# Reshaping a minibinder against a Fur family regulator

The target is a Fur family transcriptional regulator from Bacteroidota, and the binder is a 63-residue miniprotein.

Target sequence: MNKQSATEILKKHMQRITEKRVVLLQFLMKHSKAYTLSEIEKNLSITMDRVTVYRTLQTFEIAGLITKLVDQRGVCMYMFNFEKHEGLSMHPHLHCSDCDEIVCLPCLPIEYLEKLKNYEIDDMYFLLNGKCKSCSNNDEN

Starting design: MRYLIIMNVDLGKDNPFFELANATLTAYILVSSKDTAEEIAEVLREEFESKGHETEVRIIRLN

Predicted complex (target, then binder):
């Protein structure tokens, strides 16, 4: 499931599908934060040299899959662009703490979002961290 | 100039709108104005806190 989701995103953005690209994109999709190049290198599940990681991140940035962030101290960080298919994305995503799956959930209640409609928002993403239904049912047993 | 709002909300036990226990919500909102970022952060914090959810908000200037 997670490998298919990264594969589908790569296809949608006209990217060649390789193991290195899938693994790097899956890593960025599963962790809802911005990472430095060093942090990405340290935490990948496969071996990729720094030049390959950097070039792949540049390719992802140009294709719109990730955002390069530079703070006031000049530290470069990389974050997955959370998907917006039909305007602002109203679907939060659950990251399950037990199985590490990412599940798309129903939209947030409209009253929470109504306050935001008067602002110009470039991108918006909601992530939940908790247990998915499958893992929660096991615990309650 | 771009500003990233990062808001973390502790939804607590038995939150009703996702049927999830002990969930934490993180919102990532990207805007082009510092004033807009501050207004959105305040609006969302008030919405969640008025319903009893502990909320932490950060605004990061990106360039």
């Amino acid at each position: 499931m997670n490998k298919q989701s990264a594969t589908e995103i790569l296809k949608k953005h006209m990217q060649r599908i390789t193991e290195k690209r899938v693994v790097l994109l899956q890593f960025l999709m599963k962790h809802s934060k911005a990472y430095t190049l060093s942090e990405i290198e340290k935490n990948l599940s496969i071996t990729m040299d720094r030049v390959t990681v950097y070039r792949t991140l540049q390719t992802f940035e140009i294709a719109g899959l990730i955002t390069k962030l530079v703070d006031q101290r000049g530290v470069c960080m990389y974050m997955f662009n959370f998907e917006k298919h039909e305007g602002l994305s109203m679907h939060p995503h659950l990251h399950c703490s037990d199985c590490d799956e990412i599940v798309c959930l129903p939209c947030l209640p409209i009253e929470y979002l109504e306050k935001l409609k008067n602002y110009e928002i470039d991108d918006m993403y909601f992530l939940l961290n908790g247990k998915c239904k499958s893992c929660s049912n096991n615990d309650e047993n | 100039m771009r500003y990233l709002i990062i808001m973390n909300v502790d939804l607590g036990k038995d939150n009703p709108f996702f049927e999830l226990a002990n969930a934490t919500l993180t919102a990532y909102i990207l805007v082009s104005s510092k004033d807009t970022a501050e207004e959105i952060a305040e609006v969302l914090r008030e919405e969640f806190e008025s319903k009893g959810h502990e909320t932490e908000v950060r605004i990061i200037r990106l360039n």

The structures here are computed rather than measured, so every effect on binding is a prediction too.

The binder lays its second strand alongside a target strand, with backbone hydrogen bonds running from binder T24, T26, Y28 and L30 to target N129, L127, Y125 and D122/D123, respectively. The binder's helix covers target Y112, K115, L116, Y119 and I121, while its loop residues F17 and F18 rest on a nonpolar patch around target L105 and L108. Each candidate is made from the incumbent, the best design so far, and compared with it.

## L30K, I40W, L44W and F48Y

Together, these edits appear severely detrimental to predicted binding. Binder L30 lay against target D122 and D123, I40 and L44 met target L116, and F48 met target Y112. The candidate has no reliable bound arrangement, so its new contacts are unknown. The tryptophans may overfill the space beneath the helix, but no edit is isolated. The starting design remains the incumbent.

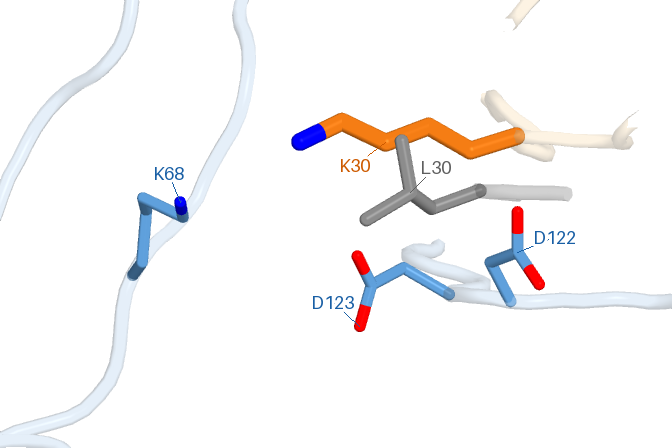
L30K near target K68, D122 and D123, with the old side chain gray, the new one orange and target residues blue. Dashes in these pictures mark polar contacts in a single prediction; some don't hold up in repeat predictions, and the text doesn't count them.

## T24N, Y28R, V31A and E47Y

If these edits are introduced, the predicted verdict for binding is impairment. Binder N24 and R28 preserve the strand pairing, but arginine gives up the tyrosine's contacts with target S32, M79 and Y125. A31 no longer reaches target I121, and binder S32 loses its hydrogen bond to target D122. On the helix, Y47 trades a salt bridge with target K115 for a hydrogen bond to E111. Lost packing along the strand may be the cost, and the edits are dropped.

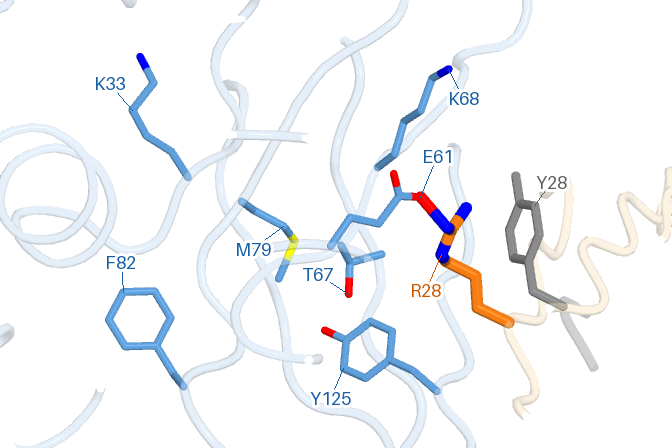
Y28R among target residues including K33, M79 and Y125.

## K51W

If you make K51W, predicted binding stays about level. The binder's helix lysine touched and hydrogen-bonded to target Y112. Tryptophan loses that bond but spreads over target E111 and Y112, apparently an even exchange. The incumbent stands.

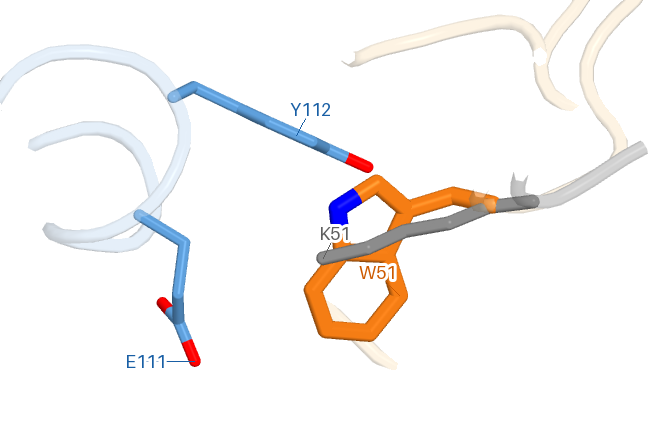
K51W beside target E111 and Y112.

## K51D

Calculations indicate that K51D is roughly neutral toward complex formation. Aspartate still hydrogen-bonds to target Y112 but is too short to lie against it, and binder E47 loses its salt bridge to target K115. Position 51 seems indifferent to both size and charge, and the lysine stays.

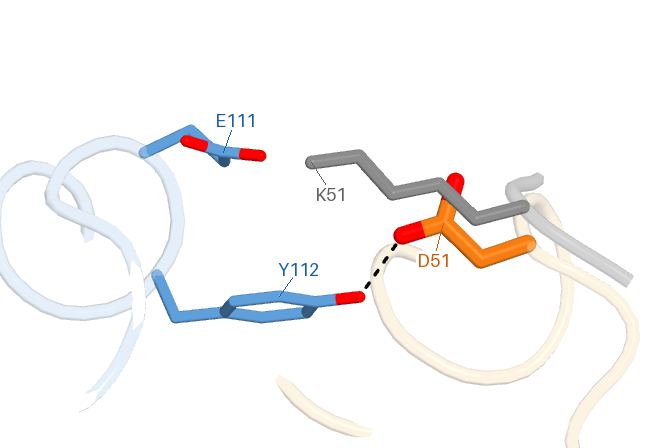
K51D beside target E111 and Y112.

## F18L and V31G

This pair appears detrimental to predicted binding. Binder F18 touched target P92, L105 and L128, whereas leucine reaches only L105. Glycine removes the side chain that met target I121. Binder I29 also loses I121, and the bond from binder S32 to target D122 disappears. The echo of V31A suggests that valine steadies this end of the strand, though neither edit is isolated. Both are discarded.

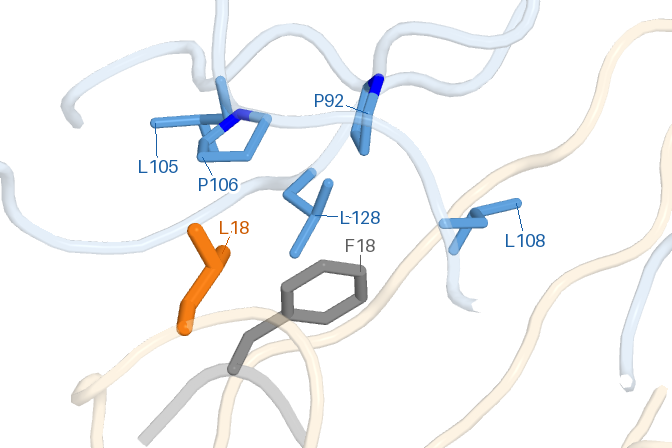
F18L near target P92, L105, L108 and L128.

## F18G

If F18G is introduced, the computed verdict is essentially no change. Glycine makes no lasting target contact, but the binder's loop rearranges: F17 moves onto target P92 and L105, and P16 takes over target P109. Neighbors apparently cover for the missing ring, which points toward V31G as the previous candidate's problem. The incumbent is unchanged.

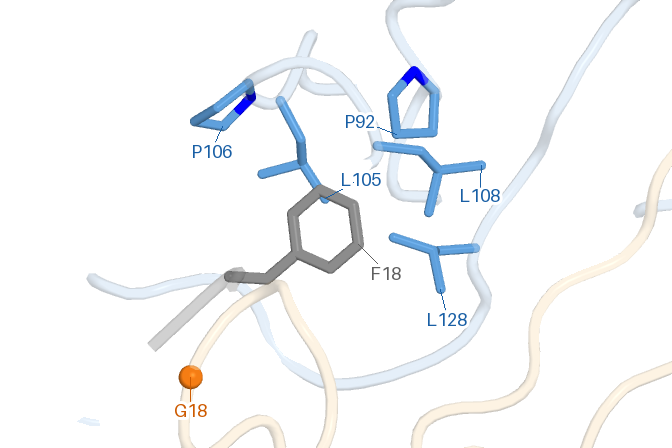
F18G near target P92, L105, L108 and L128.

## F17V, L30F, E39A and R61E

If you make these edits, predicted binding stays put. In the binder's loop, V17 keeps target P109 but loses L108 and Y112. F30 retains the strand's hydrogen bonds and reaches target M79 and Y125. A39 still touches target Y119, and position 61 remains peripheral. Gains and losses may cancel, and nothing is carried forward.

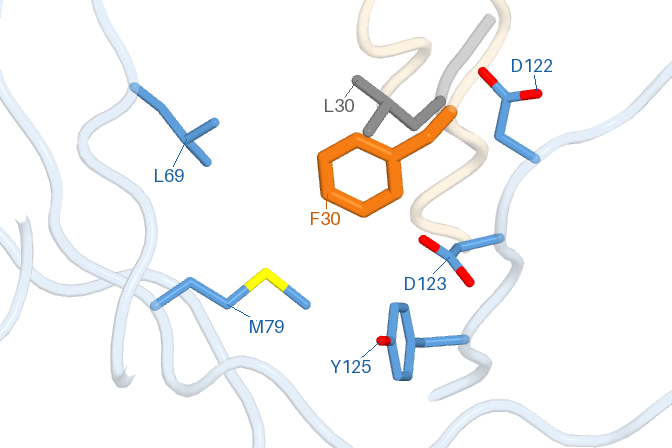
L30F near target M79, D122, D123 and Y125.

## D10E

Calculations indicate that D10E favors complex formation. Neither the aspartate nor the longer glutamate, on the binder's first strand, has a steady contact with the target. The nearby loop shifts, with binder F17 moving from target P109 and Y112 to P92 and L105. F18G produced a similar shift without benefit, so the contacts do not explain the gain. This candidate becomes the incumbent.

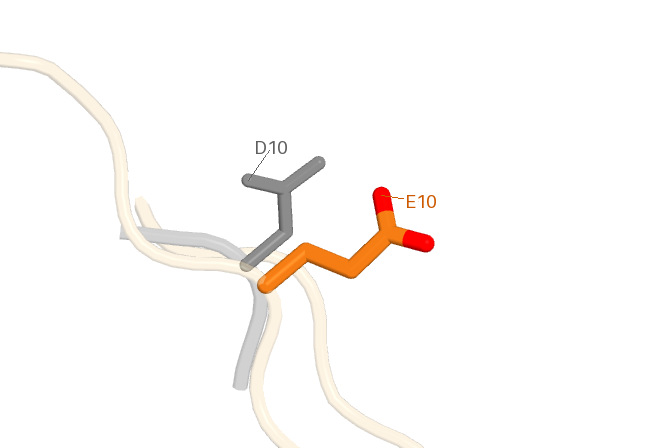
D10E, with no target residue close enough to be drawn.

## A27P and Y28T

These edits appear detrimental to modeled binding. Binder P27 touches target F126 as alanine did. T28 keeps the pairing with target Y125 and exchanges M79 for V70. With contacts so similar, proline is a plausible culprit: it lacks a backbone NH and fits poorly in the middle of a strand. Its effect is not separated from threonine's, and both are dropped.

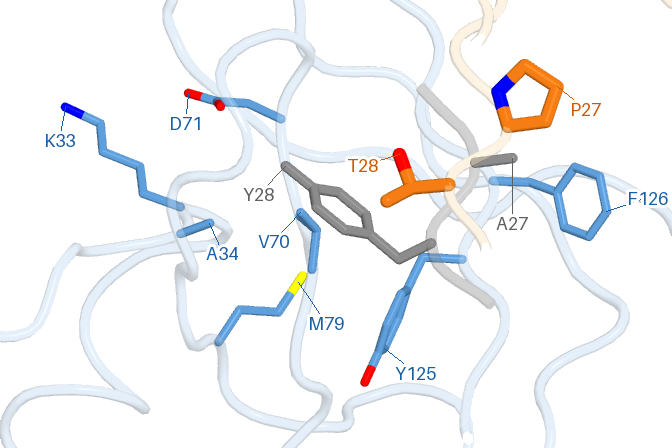
A27P and Y28T near target V70, M79, Y125 and F126.

## L25F and Y28A

If L25F and Y28A are introduced, the predicted verdict is improvement. Binder F25 offers a broader nonpolar face to target F126 and L128, the residues leucine touched. A28 stays paired with target Y125 and meets V70 instead of M79, while binder N8 gains a hydrogen bond to the backbone of target Q72. Better filling at 25, less bulk at 28, or both may let the binder settle closer. The pair joins D10E in the incumbent.

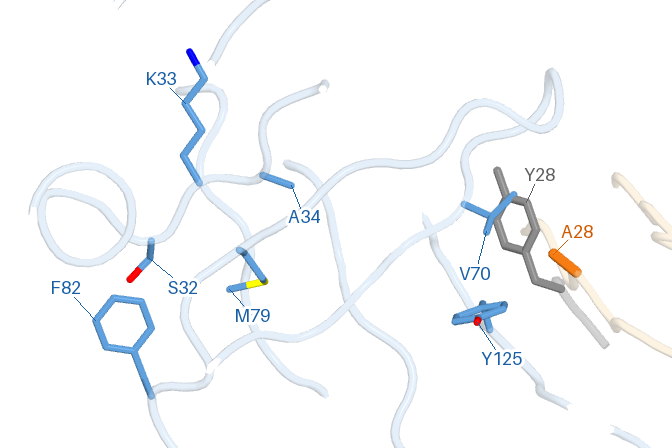
Y28A near target V70, M79 and Y125.

## F17L, A23I, S32E and R58L

If you make these edits, predicted binding goes down. Binder I23 gains contact with target L128 and N129, but L17 loses target L108, and L58 cannot make arginine's hydrogen bond to the backbone of target Q72. E32 replaces serine's hydrogen bond to target D122 with a negative charge beside that aspartate. Repulsion is a likely, though unisolated, cause. The incumbent holds.

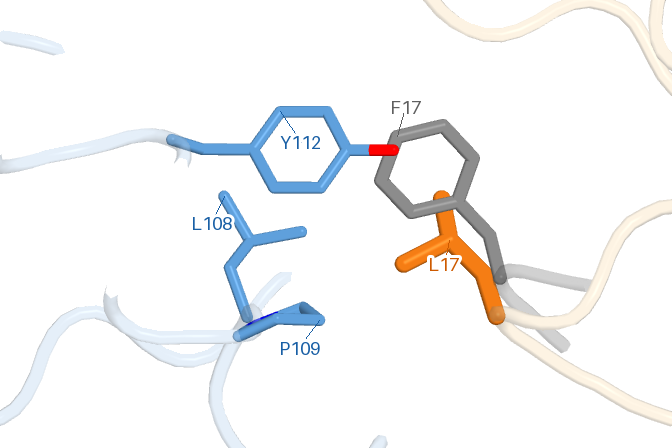
F17L beside target L108, P109 and Y112.

## F18Q, L20F, T24F and E39D

Calculations indicate that this set is about neutral toward complex formation. Binder Q18 leaves the nonpolar patch, while F20 adds target L105 to its contact with L94, and F17 shifts toward L105 too. F24 keeps its backbone bond to target N129 and touches Q72, and D39 stays against target Y119. The loop again seems to compensate for losing F18. The set is not retained.

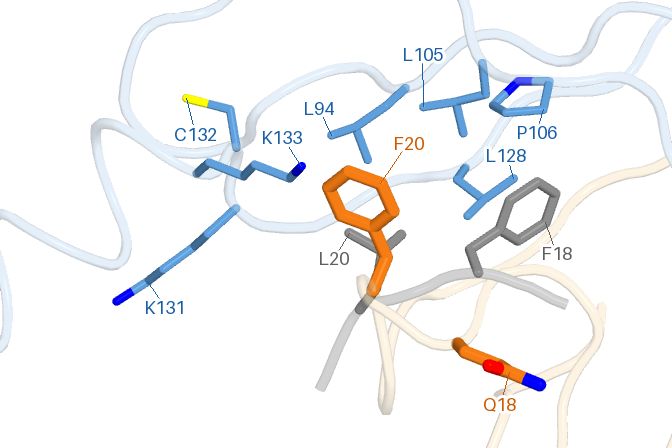
F18Q and L20F near target L94, L105, L128 and K133.

## T24I

T24I appears inconsequential for predicted binding. Binder position 24 holds target N129 through its backbone, which isoleucine does as well as threonine. Elsewhere, binder E19 gains a salt bridge to target K133, and F17 loses target P109 and Y112. Threonine stays.

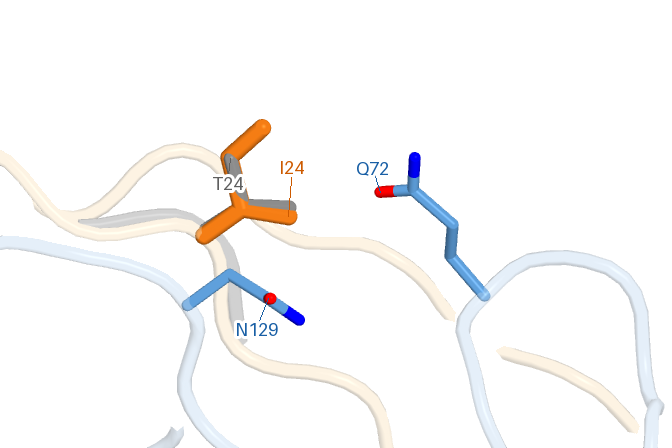
T24I near target Q72 and N129.

## N22S, T26V, A27V and E39S

If these edits are introduced, the modeled verdict is little change. Binder V26, similar in shape to threonine, keeps target Q72 and the pairing with L127, adding side-chain contact there. V27 still meets target F126, S39 still meets Y119, and S22 only grazes the target. Binder N8 loses its hold on target Q72. These modest substitutions seem tolerated, but none is kept.

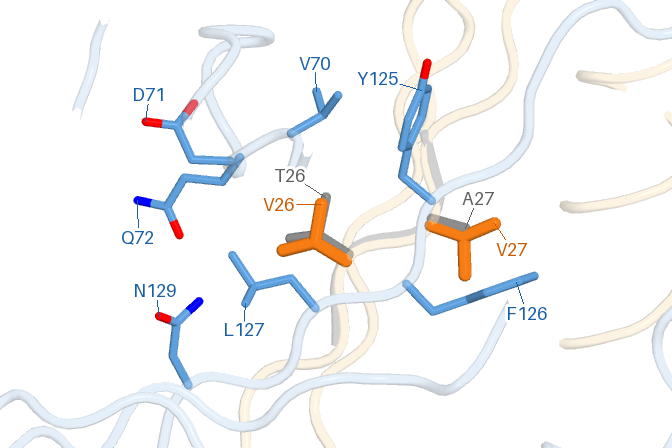
T26V and A27V near target Q72, F126 and L127.

## T26F

If you make T26F, predicted binding goes down. The ring adds target V70 and D71 to threonine's contacts and preserves the pairing with L127. Binder N8 loses target Q72, but that also happened without penalty in the preceding candidate. Phenylalanine may simply crowd a site suited to a compact side chain, so touching more of the target need not help. The incumbent keeps threonine.

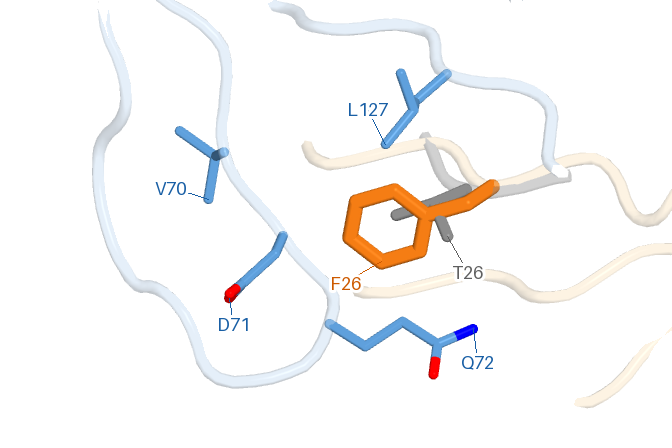
T26F against target V70, D71, Q72 and L127.

## F18L, S33R, E47N and L62E

Calculations indicate that these edits favor complex formation. On the binder's helix, N47 gives up the salt bridge to target K115 and instead hydrogen-bonds to the backbone of target Y112 and E114. Binder V43 gains target L116, K51 gains E111, and E19 forms a salt bridge with K133. L18 loses the phenylalanine's contacts, and neither R33 nor E62 steadily touches the target. A better-seated helix is a reasonable inference, but the credit belongs to the group, which passes whole into the incumbent.

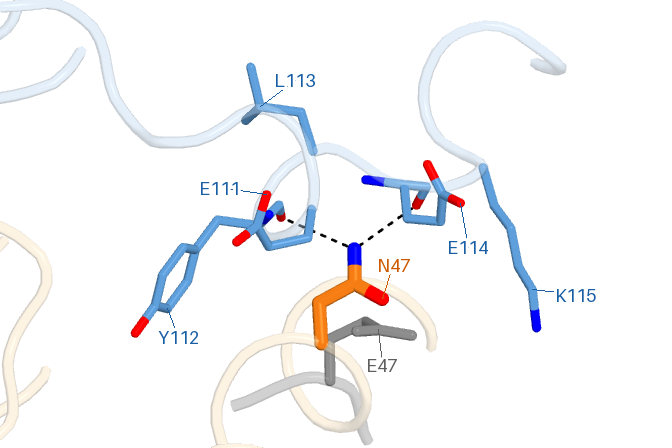
E47N beside target E111, Y112, E114 and K115.

## E19L, A23N, T26S and E46A

This set appears strongly detrimental to predicted binding. Binder L19 abandons the salt bridge with target K133 and touches L105, while N23 and A46 lose contacts that were already faint. S26 adds a hydrogen bond to the backbone of target L127, yet binder T24 unpairs from target N129, and F25 loses target L108 and F126. This end of the strand seems to peel away, though the responsible edit is unknown. The set is discarded.

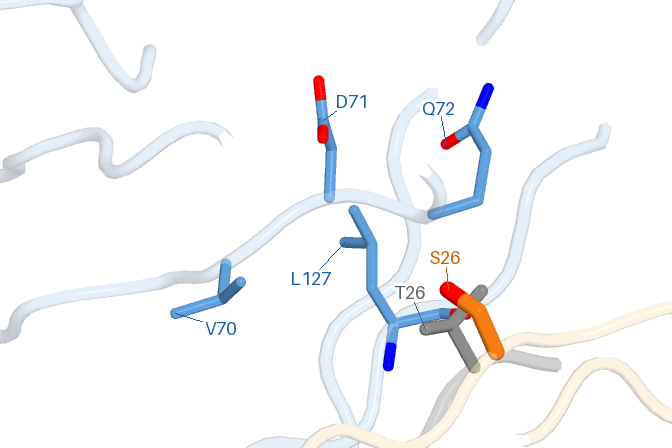
T26S near target V70, D71, Q72 and L127.

## E39K, I40L, K51R and I60L

If these edits are introduced, the predicted verdict is no appreciable change. Binder L40 covers target L116, Y119 and I121 as isoleucine did. K39 loses a hydrogen bond to target Y119, while R51 gains one to the backbone of target E111 and a salt bridge to E114. L60 remains marginal. Polar exchanges at the helix's edge seem to count for little, and the incumbent stands.

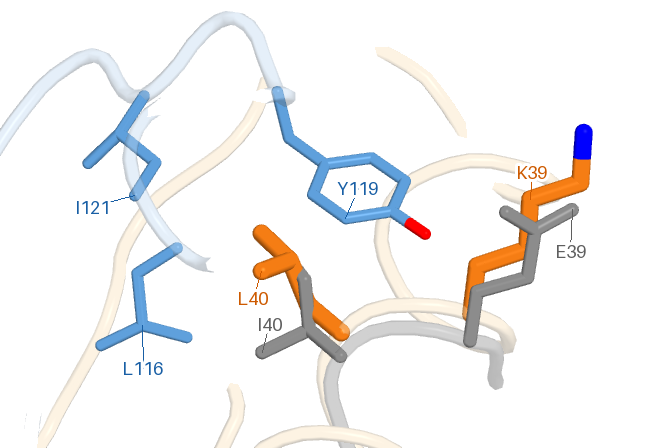
E39K and I40L near target L116, Y119 and I121.

## What this target wants from a binder

The best design carries D10E, F18L, L25F, Y28A, S33R, E47N and L62E. It is predicted to bind far better than the starting design, with a confidently modeled interface.

Final design: MRYLIIMNVELGKDNPFLELANATFTAAILVSRKDTAEEIAEVLRENFESKGHETEVRIIREN

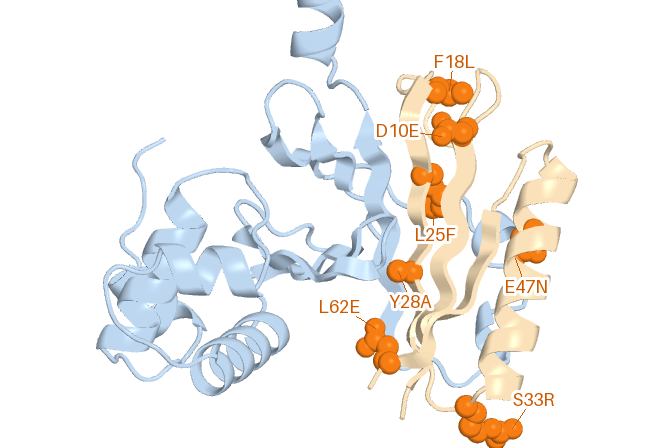
The final complex, with the target pale blue, the binder pale orange and side chains that differ from the start as orange spheres.

The predictions favor an unbroken strand pairing from binder 24 to 30, supported by fitted nonpolar side chains. The best combination has phenylalanine at 25 against target L108, F126 and L128, compact threonine at 26, and alanine at 27 and 28. I29 and V31 cover target I121, and S32 offers a hydrogen bond to target D122.

On the binder's helix, they favor aliphatic residues at 40 and 43 against target L116 and Y119. F48 lies against target Y112, and N47, as part of its group, supplies hydrogen bonds to the target's backbone. Binder positions 18, 24, 39 and 51 accept varied side chains. Glutamate at 10 is favored for reasons the contacts do not reveal.

The clearest thing to avoid is a bulky ring at binder 26. Evidence from grouped edits also cautions against proline at 27, shrinking V31, an acid at 32, tryptophans at 40 and 44, and changes that loosen the strand around 24 and 25.